Student: A histidine near the start of the target's chain sits on a strand, close to two acidic residues. The target is the CRISPR-associated endoribonuclease Cas2 from Haloferacaceae: MVHLIVIYDAKAERTRHYRTYLRRHLTHLQQSVFEGDVTAGTADEIRETMDGLVSESAYDAAVVYEVSSQSYLKREAYGDDPADDKHIL

The starting minibinder is: DRRREFLRESIEAMRLLLMLRGGFSEEEVSEAMGEIEATVEEIASSESFSAAIEYGFSLAIEFVREKRQ

A model of the two together, with the target as the first chain:
């Protein structure tokens, strides 16, 4: 099992695509944030689905955090990541 | 500000993790979030928003693990 935290930032008319998919696998914390424990195979499916959904929109982004056994997080961002430091350059 | 709103939503998610996974009372959450928010804001100011969010979630997860011992 892996612990995921998924945060997306999508156009209002597109948010339902993320919610309807993610609630099948994860618990809705609030607004655009989901978290839960899933199998490694489901975690891979979630990442692929986020990549696919954000690819349909120039604005959309999704960030997937995978929690390690030592409380470290592996961050994977898809789309136009609002926290990306590349915007500073 | 999209970046600022994204940070704010992430901080709220850290608080909810403490409540829902940690079983902290609202008072315990408020105390832990004081430390988490201070760290996150400092890192966001001096390094990056992505590093700040990552450290904030890491701290929240650590608080949950310590609570459940």
């Amino acid at each position: 099992m892996v612990h995921l935290i998924v945060i997306y930032d999508a156009k209002a008319e597109r948010t339902r695509h993320y919610r309807t998919y993610l609630r099948r696998h994860l618990t809705h914390l609030q607004q655009s944030v989901f978290e839960g424990d899933v199998t490694a195979g489901t975690a891979d499916e979630i990442r692929e689905t986020m990549d696919g959904l954000v690819s349909e929109s120039a604005y959309d982004a999704a960030v997937v955090y995978e929690v390690s056994s030592q409380s470290y997080l592996k961050r994977e961002a898809y789309g136009d990541d609002p926290a990306d430091d590349k915007h500073i350059l | 500000d999209r970046r600022r709103e994204f940070l704010r939503e992430s901080i709220e998610a850290m608080r909810l993790l403490l409540m829902l996974r940690g079983g902290f009372s609202e008072e315990e959450v408020s105390e832990a979030m004081g430390e988490i928010e201070a760290t996150v804001e400092e890192i966001a100011s001096s390094e990056s928003f992505s590093a700040a969010i990552e450290y904030g979630f890491s701290l929240a997860i650590e608080f949950v693990r310590e609570k459940r011992q």

What lies against that histidine?

Tutor: The target's His3 meets the binder's Arg21, and the binder's first and third helices supply most other contacts. All structures and binding effects here are computed, with no experimental measurements behind them. Each variant is compared with the template, the best design so far.

Student: Which way does affinity move with E9L, L17M and F57A?

Tutor: Sharply downward in the prediction, with no reliable pose. In the template, Phe57 covers the target's Ile5, Ile7, Tyr65 and Leu73. Alanine probably leaves that hydrophobic patch unfilled, though the other edits may contribute.

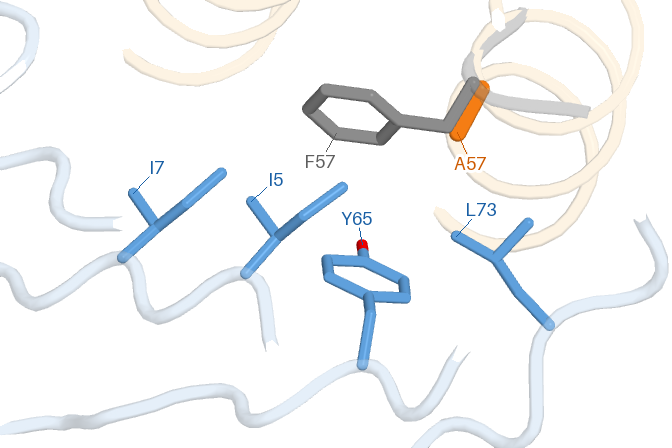
F57A on the template's pose near target Ile5, Ile7, Tyr65 and Leu73, with the old side chain gray, the new orange and target residues blue. Each close-up shows one of several predicted models, with close polar atoms joined by dashes; some don't hold up in repeat predictions, and the text doesn't count them.

Student: After R3E, F6Y and R21E, is binding more or less avid?

Tutor: Far less, it seems, and the model cannot place the binder confidently. Arg21 normally forms salt bridges with the target's Glu35 and Asp37, which would likely repel a glutamate.

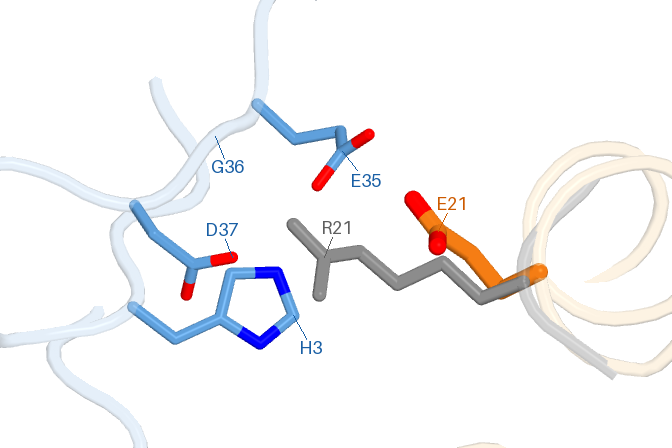
R21E on the template's pose near target His3, Glu35 and Asp37.

Student: Does the R21K, S48K, R65K variant hold on as well?

Tutor: No, its predicted hold is much weaker and its pose uncertain. The template's Ser48 hydrogen-bonds to target Asp85, and its Arg65 to target Ser68, Ser69 and Ser71. Lysine keeps arginine's charge but may not reproduce its spread of hydrogen bonds.

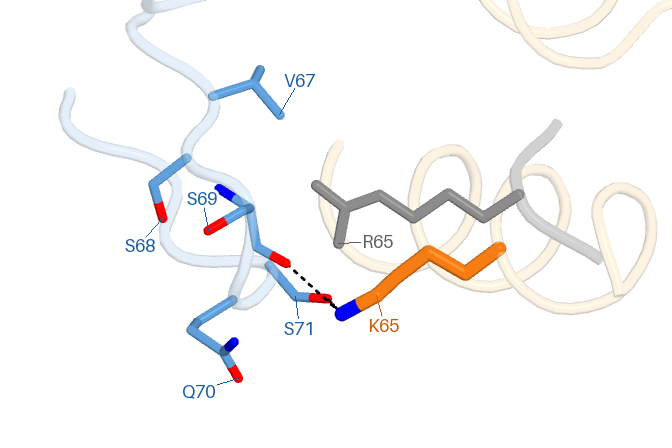
R65K near target Ser68, Ser69 and Ser71.

Student: What happens with F49V, S50T and I53L?

Tutor: Predicted binding rises greatly, and this becomes the template. Positions 49 and 50 keep their partners, the target's Ala83 and Arg75, while Leu53 only grazes target Tyr65. The binder's Glu54 gains contact with Leu73 and Arg75, but Ser48 loses its hydrogen bond. The third helix may sit better, though these contacts hardly explain so large a gain.

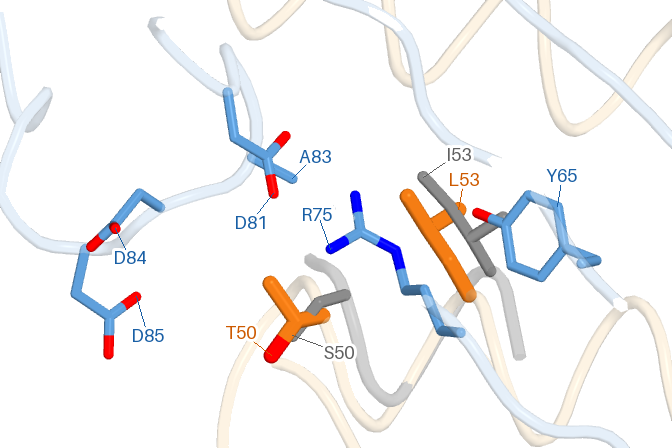
S50T and I53L near target Tyr65, Arg75 and Ala83.

Student: Do E12S, T50I and L53A damage binding?

Tutor: They do, badly, in the model, leaving no trustworthy pose. Glu12 and Leu53 make only glancing contacts, while Thr50 rests against the target's Arg75 and Ala83. The cause is unclear.

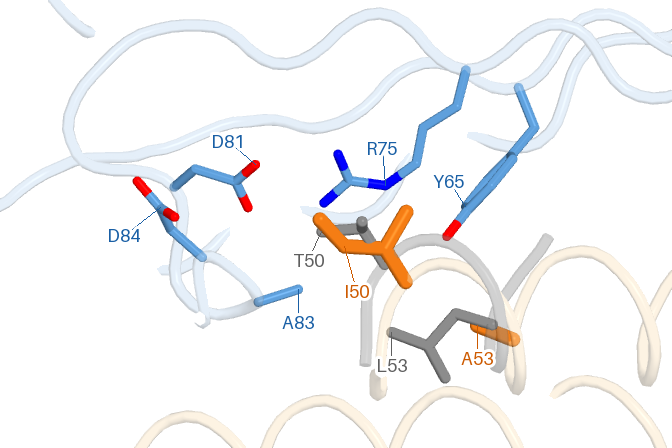
T50I and L53A near target Tyr65, Arg75 and Ala83.

Student: Where does affinity go with R3S, E9D and L16I?

Tutor: Far down, by prediction. Ser3 trades this template's salt bridge with target Asp85 for a hydrogen bond to Pro82's backbone. The shorter Asp9 loses target Ser32 and Val33, bonding to Gln30 instead, while Ile16 keeps leucine's partners. New contacts with the target's tail apparently fail to compensate.

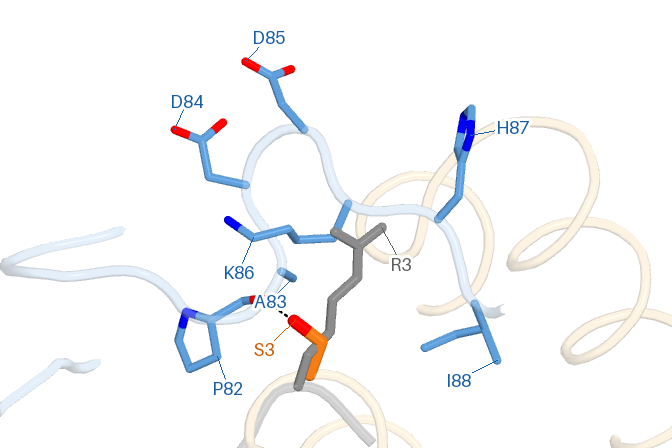
R3S near target Pro82, Asp85 and Lys86.

Student: Is binding tighter or looser after R3D, E9M and E12F?

Tutor: Much looser, the model suggests, with no settled pose. Asp3 puts a negative charge where arginine pairs with target Asp85, and methionine lacks Glu9's hydrogen-bonding carboxylate. Either could hurt.

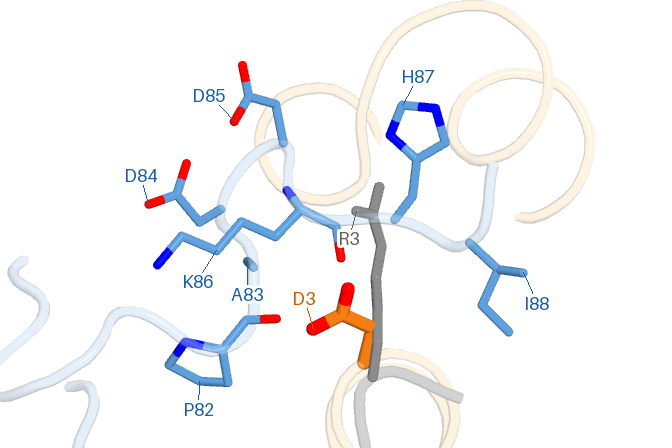
R3D near target Asp84 and Asp85.

Student: Does the E9Y, L17A, R21I variant keep its grip?

Tutor: No, the expected grip is far weaker and the placement unreliable. Alanine probably cannot replace Leu17 against the target's Ile5, Leu29 and Glu35, and isoleucine cannot form Arg21's salt bridges.

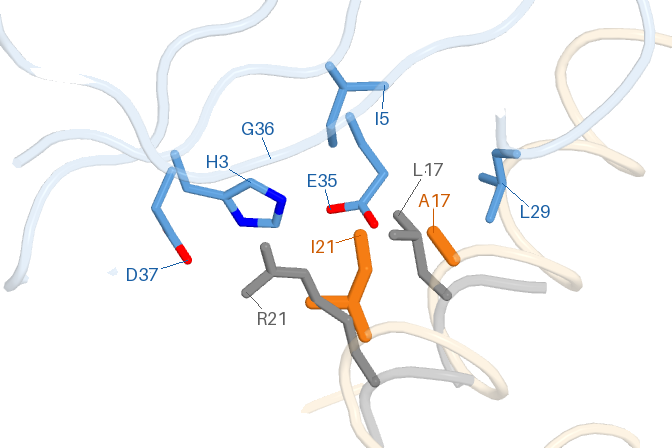
R21I and L17A on the template's pose near target Ile5, Leu29, Glu35 and Asp37.

Student: What becomes of binding with L17F, V49M and I61H?

Tutor: It is predicted to fall, though not drastically. Phe17 keeps target Ile5 and reaches His3 but leaves Leu29 and Glu35, so the ring may fit less well. Met49 and His61 still touch target Ala83 and Val67, respectively.

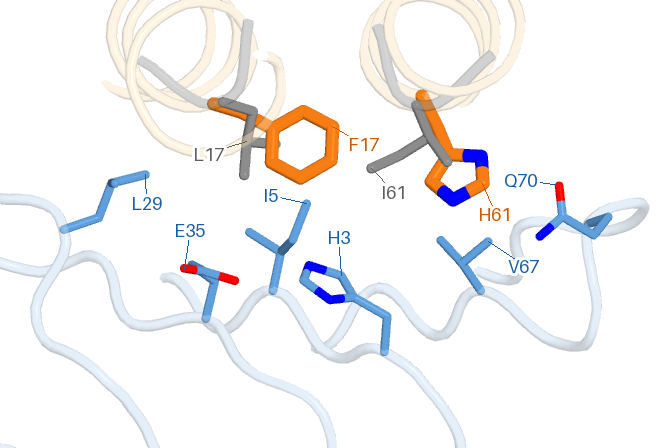
L17F and I61H near target His3, Ile5, Leu29 and Val67.

Student: Are F6Y, E9L and E62L harmful?

Tutor: Yes, computed binding suffers heavily. Tyr6 keeps the target's Ile7, Pro82 and Ala83 but loses Val63; its hydroxyl may suit this nonpolar spot poorly. Leu9 touches target Gln31 and Val33 but gives up the hydrogen bond to Ser32. Leu62 merely brushes target Ser71.

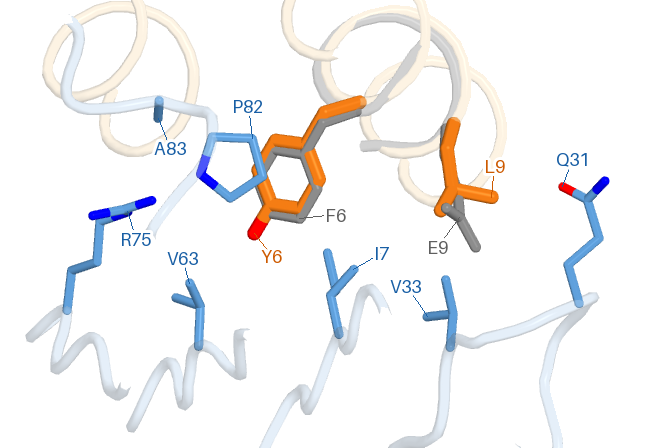
F6Y and E9L near target Ile7, Val33, Val63 and Pro82.

Student: Which direction does affinity take with R21S, V49S and L53K?

Tutor: Steeply downward in the model, without a dependable pose. Ser21 cannot form salt bridges with the target's acidic pair, and two nonpolar binder residues near target Ala83 turn polar, so several causes are plausible.

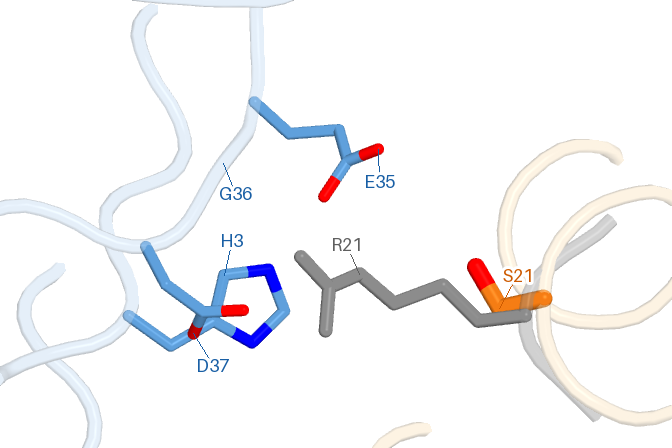
R21S on the template's pose near target His3, Glu35 and Asp37.

Student: After E12P, V49M and R65A, is binding stronger or weaker?

Tutor: Much weaker, as predicted. Ala65 loses arginine's hydrogen bonds to the target's Ser69 and Ser71. Pro12 and Met49 keep the old contacts, although proline may strain the first helix.

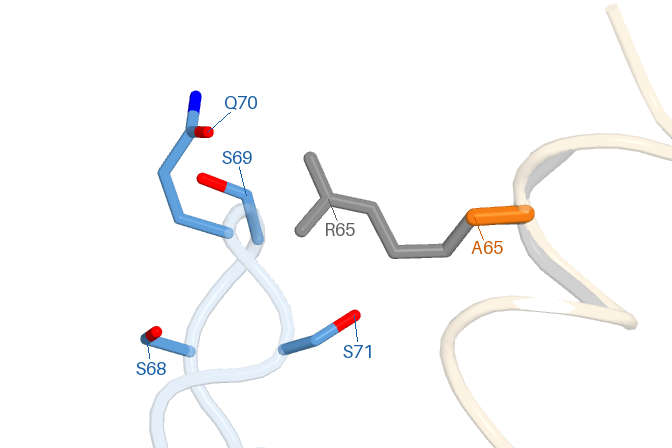
R65A near target Ser69 and Ser71.

Student: Does the R2F, R3L, F57M variant hold on as before?

Tutor: No, modelled binding drops steeply and no convincing pose emerges. Arg2 forms salt bridges with the target's Asp9 and Asp80 and hydrogen-bonds to Tyr59; phenylalanine's ring can do neither. Arg3's charge and Phe57's ring disappear too, so the blame cannot be assigned.

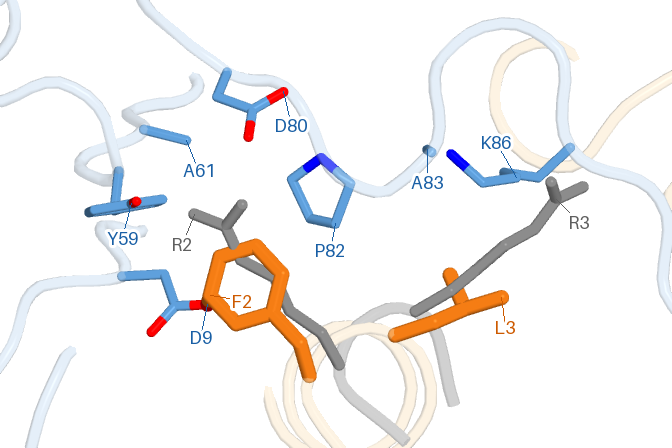
R2F and R3L near target Asp9, Tyr59, Asp80 and Pro82.

Student: What happens with R3F, R21L and R65H?

Tutor: Binding likely goes far down, and the predicted pose is doubtful. These arginines make salt bridges or hydrogen bonds with separate parts of the target, and the replacements probably lack the charge or reach to stand in.

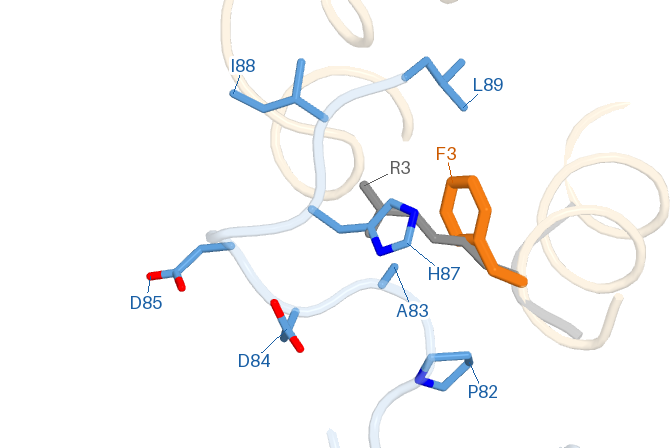
R3F near target Pro82, Asp85 and His87.

Student: Do S10A, L16M and R65S hurt binding?

Tutor: They do, severely, by prediction. Ala10 skims target Ile7 as serine does, Met16 keeps target Leu29 but loses Gln30, and Ser65 makes no lasting contact. Serine is presumably too short to supply arginine's hydrogen bonds.

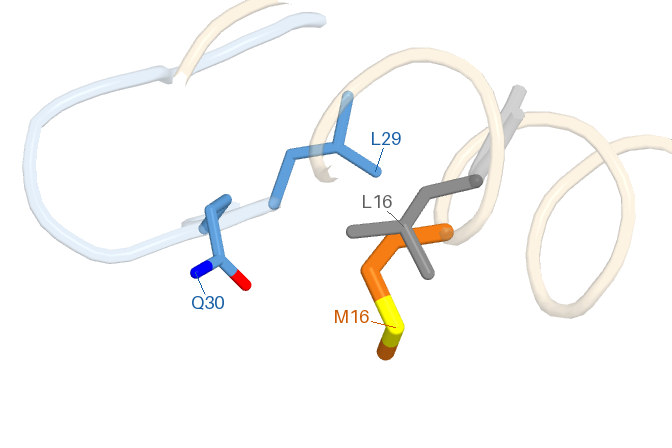
L16M near target Leu29 and Gln30.

Student: Which way does affinity move with D1S, L16R and T50S?

Tutor: Upward in the prediction, making this the template. Arg16 retains leucine's contacts with the target's Leu29 and Gln30 and adds a hydrogen bond to Leu29's backbone. Ser50 keeps target Arg75 but loses Ala83, and position 1 has no stable contact either way. The added bond plausibly helps, but its effect is not isolated.

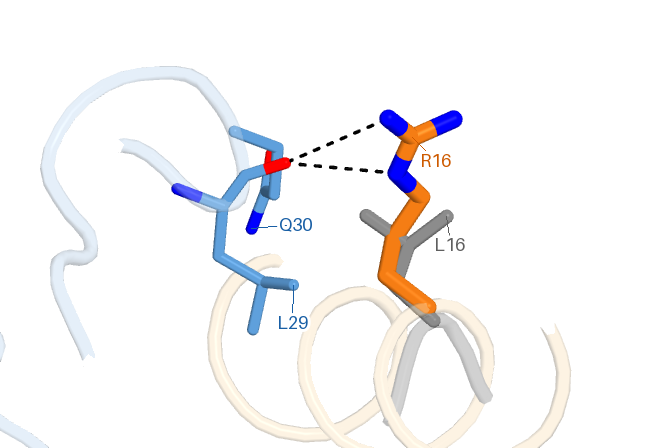
L16R near target Leu29 and Gln30.

Student: Which design is best overall?

Tutor: That one, predicted to bind far better than the start, with a confidently modelled interface. It carries D1S, L16R, F49V and I53L, with position 50 back to serine: SRRREFLRESIEAMRRLLMLRGGFSEEEVSEAMGEIEATVEEIASSESVSAALEYGFSLAIEFVREKRQ

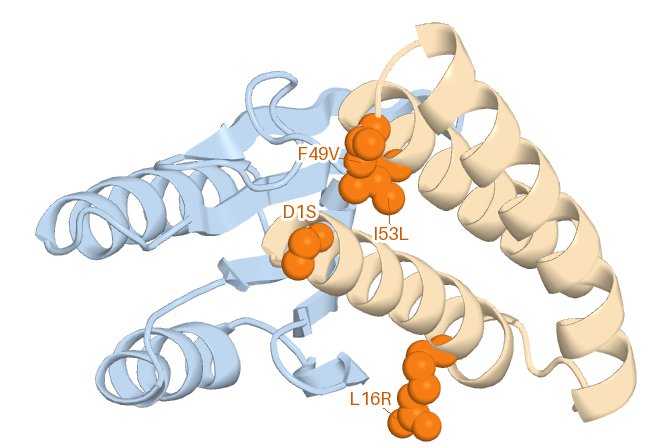
The final complex, with the target pale blue, the binder pale orange and side chains that differ from the start as orange spheres.

Student: So what does this target want from a binder?

Tutor: The predictions favor a hydrophobic center ringed by arginines, though every variant combines edits, so individual preferences are inferred. In the center, the binder's Phe6, Leu17 and Phe57 cover target strand residues including Ile5, Ile7, Leu29, Val63 and Tyr65.

Around them, binder Arg2 pairs with target Asp9 and Asp80, Arg21 with Glu35 and Asp37, and Arg65 with Ser68, Ser69 and Ser71. Arg3 lies along the target's tail, while Glu9 and Arg16 hydrogen-bond to the target's backbone at Ser32 and Leu29. On the third helix, the favored combination is Val49, Ser50 and Leu53.

The predictions argue against shrinking the central side chains, putting acids opposite the target's acids, and replacing Glu9 or the arginines at 2, 3, 21 and 65, where even lysine may be a poor substitute.